# Designing a minibinder against 2-C-methyl-D-erythritol 2,4-cyclodiphosphate synthase

A phenylalanine offers its ring from a beta strand in the middle of this site, with a second phenylalanine and several aliphatic side chains on nearby strands. The target is 2-C-methyl-D-erythritol 2,4-cyclodiphosphate synthase from Actinomycetota, and the binder is a three-helix protein of 66 residues. All structures and binding effects described here are computed, not measured.

Target sequence: MRIGTGFDIHRHKSDIDLFIGTVKIEGPGFIAHSDGDIVAHALIDALLGTVALGDIGDFFPSDDEKWSNASGEELVLIIKDKVYEAGLNIENIDVIVLSNIVNISSIKEKIKTSIAELLEIPPSVVSIKGKTTDGYGVLGEEEASASFVTVLGSIN

Starting binder: MNEFAEMYLALFGPPDPNDPEDQRIFDEAVDLYDRAMRDGDDDPGERMAAAQRLLLKKLERRRQQQ

That central ring is target Phe148. Binder helix 1 lies against it and target Phe7, helix 2 meets target Ile3 and Thr5, and helix 3 crosses the strands toward the target loop running from Thr132 to Tyr136. Mutations are always in the binder, and each variant is built from and compared with the best design so far.

## Leu59His

Leu59, in helix 3, rests against target Thr133. With histidine here, computed binding goes down, and the binder cannot be placed reliably. A polar, rigid imidazole may fit the threonine less well than a nonpolar leucine does. The starting design stays.

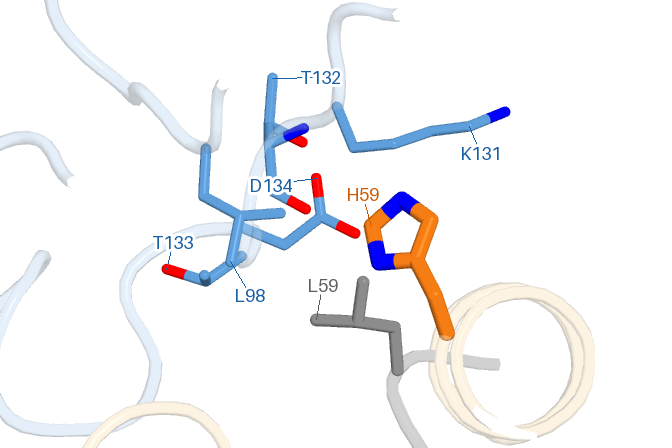
Leu59His near target Lys131, Thr132 and Thr133, with the old side chain gray, the new one orange and target residues blue. Throughout, dashed lines are the polar contacts of just the one model drawn; a bond that most other predictions lack is treated as absent in the text.

## Pro44Ala

Pro44, early in helix 3, contacts target Met1 and Ile3. Predicted affinity decreases with alanine, and the mutation is dropped. No trustworthy complex emerges, but alanine has less nonpolar surface to offer and lacks the backbone restraint that may help start this helix.

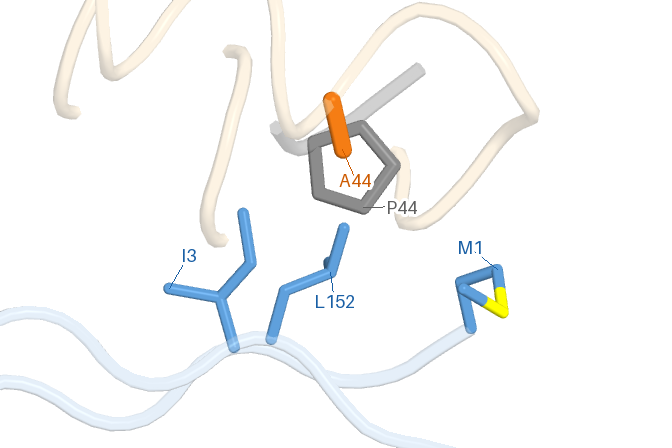
Pro44Ala beside target Met1, Ile3 and Leu152.

## Leu11Phe/Arg62Ser

Leu11 of helix 1 sits among target Phe7, Leu98 and Leu139, while Arg62 of helix 3 grazes target Tyr136 and Gly137. The pair gives a predicted loss and is discarded. The binding geometry is uncertain. A ring might crowd the hydrophobic patch, though the serine could also be responsible.

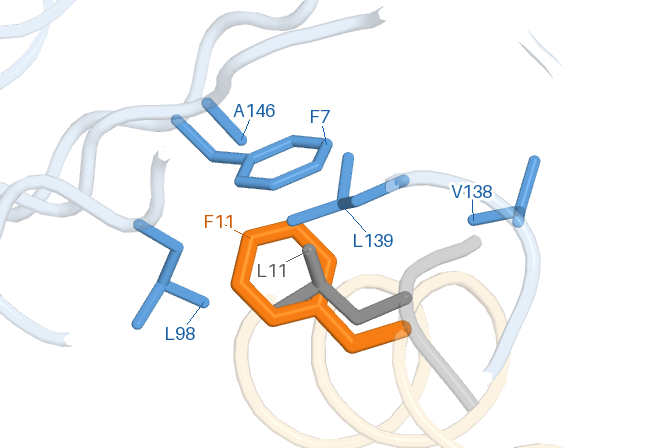
Leu11Phe with target Phe7, Leu98 and Leu139.

## Met48Glu/Leu56Phe

In helix 3, Met48 spans target Ile3, Thr5, Phe148 and Thr150, and Leu56 leans on target Lys131. Predicted binding is weaker, so neither mutation is kept. Without a dependable model we can only infer a cause: covering a charged glutamate with this largely nonpolar surface would be costly. The phenylalanine's share is unknown.

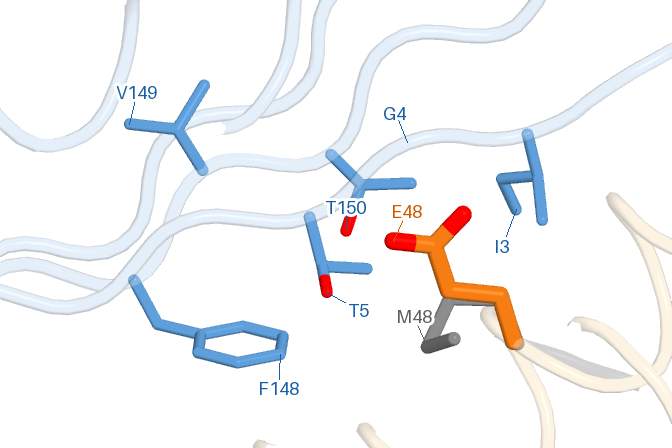
Met48Glu, overlaid on the earlier design's pose, with target Ile3, Thr5, Phe148 and Thr150.

## Leu11Met/Met48Arg

This variant changes the leucine next to target Phe7, Leu98 and Leu139, along with the methionine over target Ile3, Thr5, Phe148 and Thr150. It is predicted to diminish binding and is set aside, with no well-defined complex. Both charges have now appeared at position 48 in losing variants, suggesting a need for a neutral side chain, although neither was tested alone.

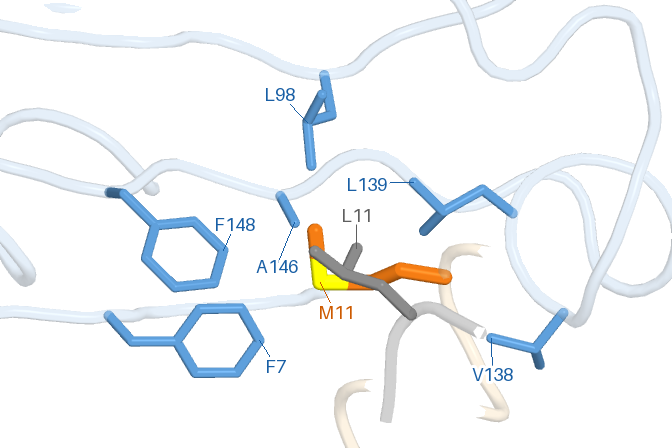
Leu11Met among target Phe7, Leu98, Leu139 and Phe148.

## Arg62Lys/Arg63Lys

Arg62 only brushes target Tyr136 and Gly137. Its helix 3 neighbor Arg63 hydrogen-bonds to the backbone of target Thr132 and lies against target Asp134, forming a salt bridge. Predicted affinity increases, and the double lysine variant becomes the best design so far.

Lys62 still skims target Tyr136. Lys63 keeps the backbone hydrogen bond and contacts target Thr133 and Asp134, but the salt bridge is gone. The slimmer lysine may settle better against the loop, though the gain cannot be assigned to either position.

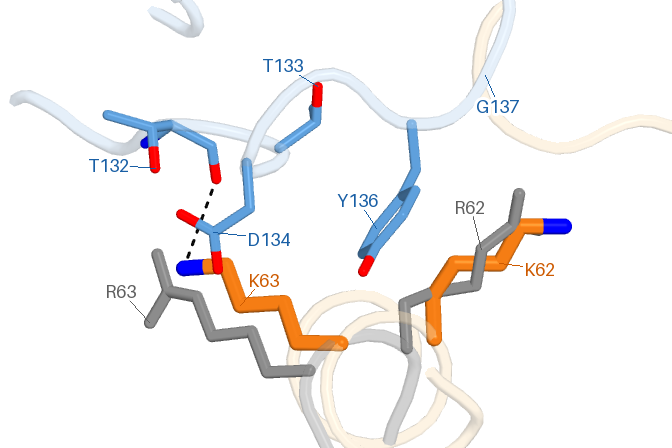
Arg62Lys/Arg63Lys along target Thr132, Thr133, Asp134 and Tyr136.

## Gly45Ser/Leu59Met

Gly45 of helix 3 lies just within reach of target Ile3 and Leu152, and Leu59 now touches target Lys131 as well as Thr133. Computed binding goes down, and the pair is not retained. The binder's placement is unresolved. Serine may take up scarce room, or flexible methionine may fit less snugly than leucine.

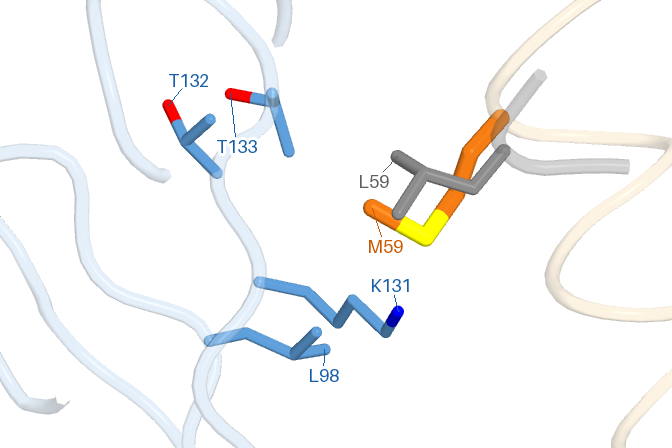
Leu59Met near target Leu98, Lys131 and Thr133.

## Leu11Phe/Tyr33Lys

Leu11 contacts target Phe7, Leu98 and Leu139, while Tyr33 of helix 2 both covers and hydrogen-bonds to target Thr5. The result is a large predicted loss, and the variant is abandoned. No credible complex is available to inspect. The drop exceeds that of the earlier Leu11Phe variant, hinting that the tyrosine matters, but the other mutations differ too.

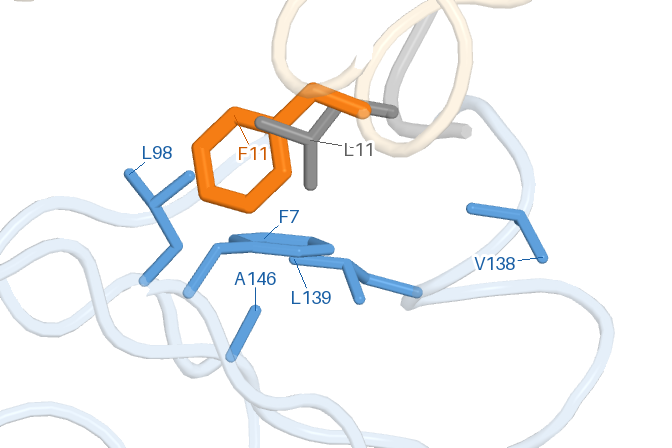
Leu11Phe, superposed on the earlier design's pose, with target Phe7, Leu98 and Leu139.

## Gln52Leu

Gln52, in the middle of helix 3, hydrogen-bonds to target Asp94 and Thr150 and rests on target Ile96. Leucine makes predicted binding weaker, so glutamine stays. The model leaves the binder's position in doubt. Leucine cannot form those hydrogen bonds, and in this background its nonpolar surface apparently does not compensate.

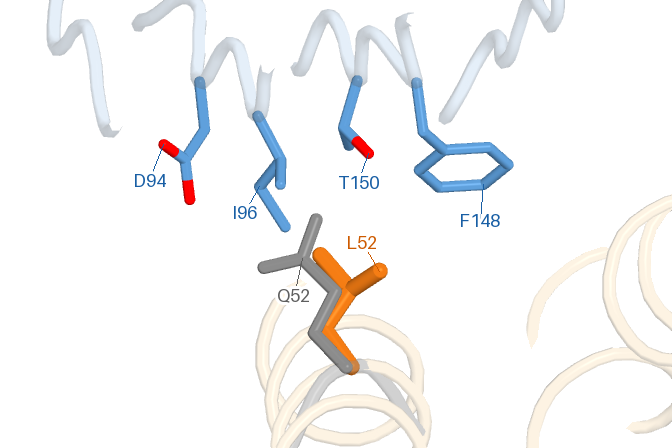
Gln52Leu facing target Asp94, Ile96, Phe148 and Thr150.

## Met7Phe/Leu11Val

These residues sit one turn apart in helix 1. Met7 contacts target Phe7 and Phe148, and Leu11 contacts target Phe7, Leu98 and Leu139. Together the mutations are predicted to boost binding, and both are carried forward.

The binder's new Phe7 meets both target rings and adds target Ser147. Val11 keeps target Leu98 and Leu139 but no longer reaches target Phe7, which binder Glu6 now touches. Binder Lys63 also lies closer against target Thr132. Plausibly the smaller valine makes room for a ring that suits the aromatic patch, but neither mutation is isolated.

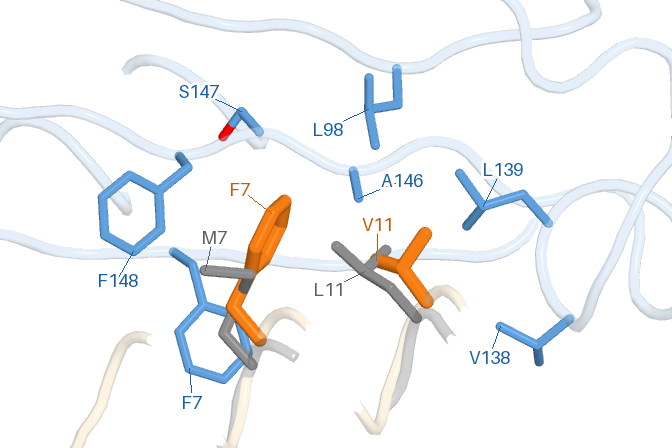
Met7Phe/Leu11Val with target Phe7, Leu98, Leu139, Ser147 and Phe148.

## Phe12Ile/Leu59Tyr

Phe12 of helix 1 lies against target Tyr136, and Leu59 against target Lys131 and Thr133. Predicted affinity decreases, and the variant goes no further. With no reliable structure, the cause is open: tyrosine may be too bulky at 59, or beta-branched isoleucine may sit poorly at 12.

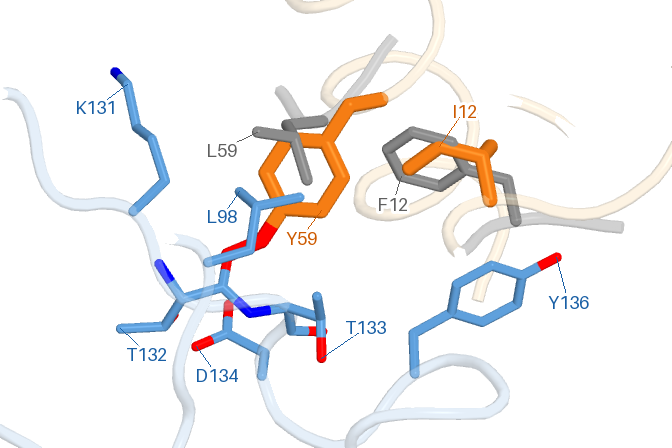
Phe12Ile/Leu59Tyr near target Lys131, Thr133 and Tyr136.

## Glu3Met/Ala36Gly

Glu3 of helix 1 hydrogen-bonds to target Thr5 and touches target Phe7, though it lies near the like charge of target Asp45. Ala36 of helix 2 has only glancing contact with target Ile3. Computed binding goes down, and both original residues stay. The complex is poorly defined. Any relief from repulsion may be outweighed by losing the hydrogen bond or by glycine loosening the helix.

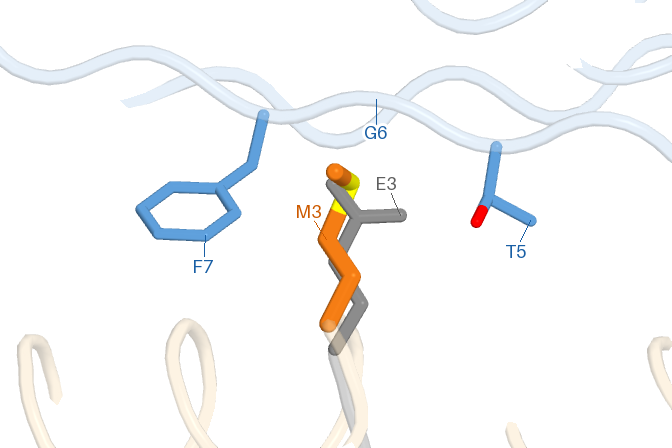
Glu3Met beside target Thr5, Gly6 and Phe7.

## Lys58Ala

Lys58, in helix 3, makes only marginal contact with target Tyr136. Alanine brings a large predicted gain, giving a new best design so far.

Ala58 has no lasting contact with the target. Elsewhere, binder Phe7 gains target Ala146, Gln66 hydrogen-bonds to the backbone of target Asp134, Lys63 shifts its packing from target Thr132 to Thr133, and Val11 loses target Leu98. These small shifts do not readily explain so large an effect. Alanine may stabilize the helix or relieve crowding among the nearby lysines.

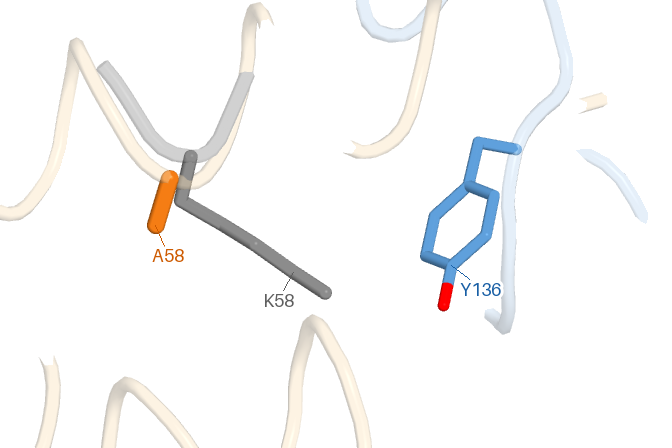
Lys58Ala near target Tyr136.

## Phe12Leu/Gln52Leu

Phe12 rests on target Tyr136, while Gln52 still touches target Ile96 and hydrogen-bonds to target Asp94 and Thr150. Predicted binding is stronger with the two leucines, and both are adopted.

Leu12 stays against target Tyr136 and adds a hydrogen bond to it through its own backbone. Leu52 trades the polar bonds for nonpolar contact with target Ile96 and Phe148. Binder Val11 regains target Leu98 but loses Leu139, and binder Leu59 loses target Lys131.

Recall that Gln52Leu alone gave a predicted loss in an earlier background. Leu12 may be paying for it here, or the intervening mutations may have positioned the binder so that Leu52 fits. These variants cannot distinguish the two.

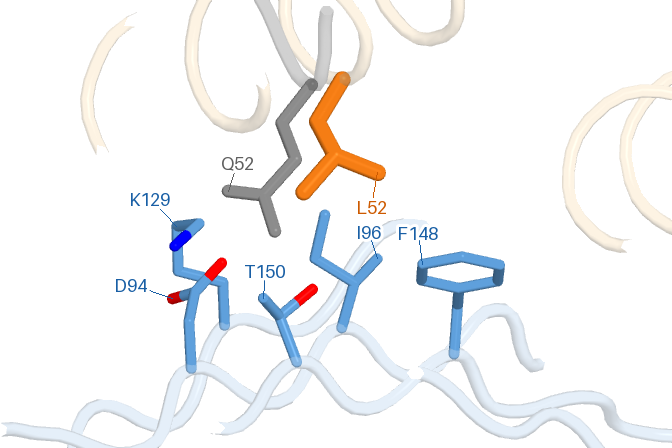
Gln52Leu with target Asp94, Ile96, Phe148 and Thr150.

## Phe4Ile

Phe4 of helix 1 lies against target Phe148. Computed binding is essentially unchanged with isoleucine, and phenylalanine is retained. Ile4 hardly reaches the target ring, and binder Met48 loses it too. Meanwhile binder Phe7 gains target Leu98 and Val11 regains target Leu139, so gains and losses may roughly cancel.

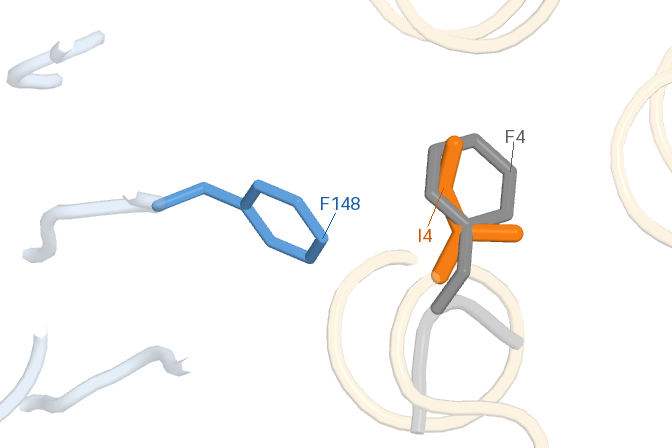
Phe4Ile next to target Phe148.

## Tyr33Leu/Leu59Glu

Tyr33 supplies packing and a hydrogen bond to target Thr5, and Leu59 contacts target Thr133. Predicted affinity decreases sharply, and the variant is rejected, with no convincing binding arrangement. Leucine at 33 cannot make the hydrogen bond, and glutamate puts a charge into a nonpolar contact. Both Tyr33 replacements accompany large predicted losses, although each has a partner mutation.

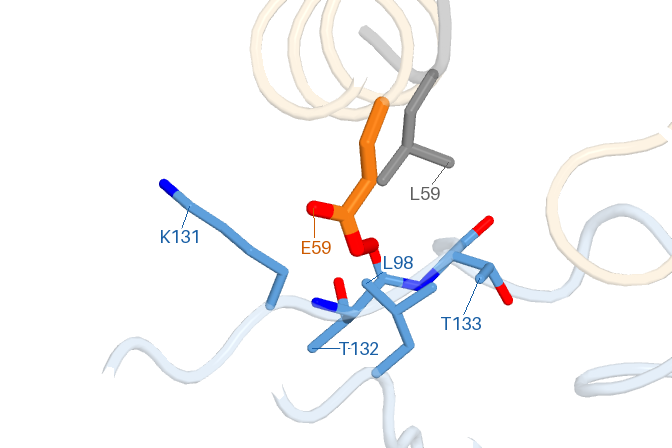
Leu59Glu near target Leu98, Lys131 and Thr133.

## Asp39Pro

Asp39 sits in the loop between helices 2 and 3 and has no persistent target contact. Predicted binding is about the same with proline, so aspartate stays. Pro39 also remains clear of the target, and the loop seems to tolerate its rigidity.

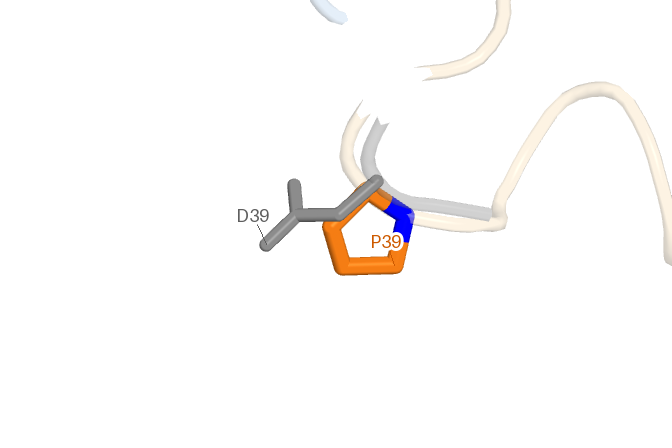
Asp39Pro, with no target residue close enough to be drawn.

## Phe7Leu/Ala10Asn

Binder Phe7 contacts target Phe7, Ala146, Ser147 and Phe148, while Ala10, also in helix 1, lightly touches target Ile9 and Val138. Computed binding goes down steeply, and neither mutation is kept.

Leu7 reaches only the two target rings, and Asn10 presses against target Phe7 and Ile9. Binder Leu12 loses its packing against target Tyr136, and Met48 exchanges target Phe148 for Ile3. A restored salt bridge from binder Lys63 to target Asp134 does not rescue the variant. Leucine may underfill the aromatic patch, or polar asparagine may intrude on it.

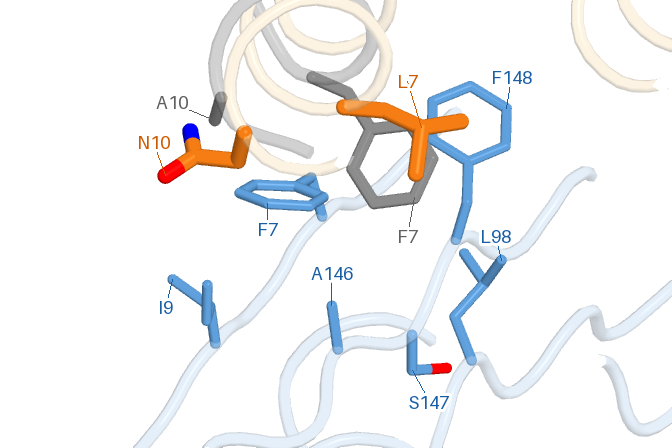
Phe7Leu/Ala10Asn with target Phe7, Ile9, Ala146, Ser147 and Phe148.

## Val11Ile/Ala36Phe

Val11 contacts target Leu98, and Ala36 sits at the fringe of target Ile3. This pair is predicted to diminish binding greatly and is not adopted. The complex cannot be modelled with confidence. Both mutations add bulk, one carbon at 11 and a whole ring at 36, so crowding is a plausible cause.

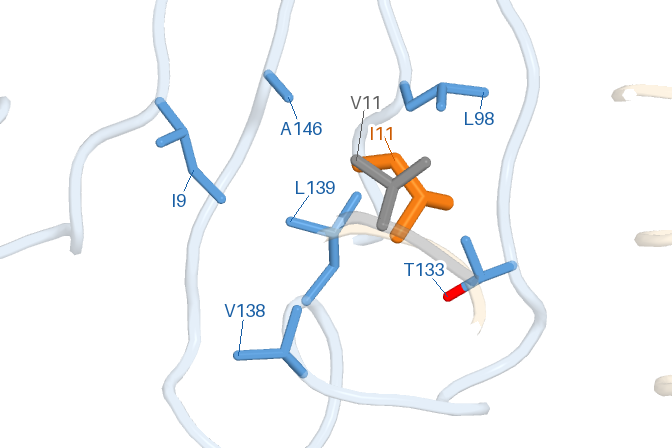
Val11Ile among target Leu98, Val138 and Leu139.

## The final design

The best design overall carries Met7Phe/Leu11Val/Phe12Leu/Gln52Leu/Lys58Ala/Arg62Lys/Arg63Lys. Its predicted binding is far stronger than that of the start, and its interface is modelled with confidence.

Final binder: MNEFAEFYLAVLGPPDPNDPEDQRIFDEAVDLYDRAMRDGDDDPGERMAAALRLLLKALERKKQQQ

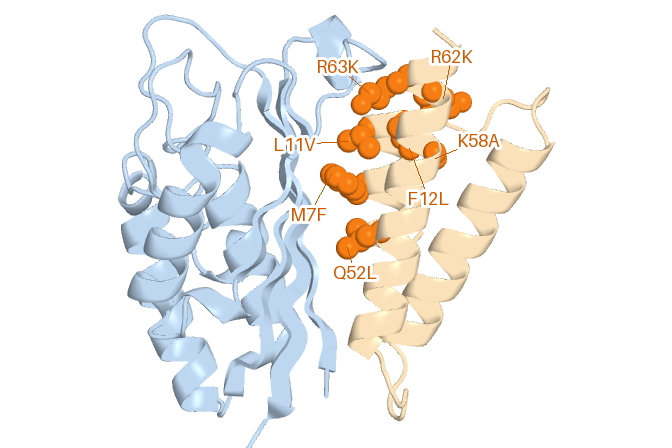
The final complex, with the target pale blue, the binder pale orange and side chains that differ from the start as orange spheres.

## What this target wants from a binder

The predictions favor nonpolar coverage of the target's strands. An aromatic ring at binder position 7 meets target Phe7 and Phe148, paired with a small valine at 11 against target Leu98. Met48 and Leu52 cover target Phe148, Thr150 and Ile96, although leucine at 52 is favored only in the later background together with Leu12. Position 4 accepts phenylalanine or isoleucine.

Around this core, the predictions favor Pro44 against target Met1 and Ile3, and hydrogen-bonding side chains, Glu3 and Tyr33, at target Thr5. Along the target loop they favor leucines at binder positions 12 and 59, lysines at 62 and 63, and alanine at 58 just outside the interface. A salt bridge to target Asp134 appears dispensable.

The changes to avoid, on these predictions, are replacing Pro44, Leu59 or Tyr33, placing charge at 48, adding bulk at 11 or 36, and shrinking the ring at 7 while making position 10 polar. Only Pro44Ala and Leu59His test these warnings singly; the rest are inferences from paired mutations.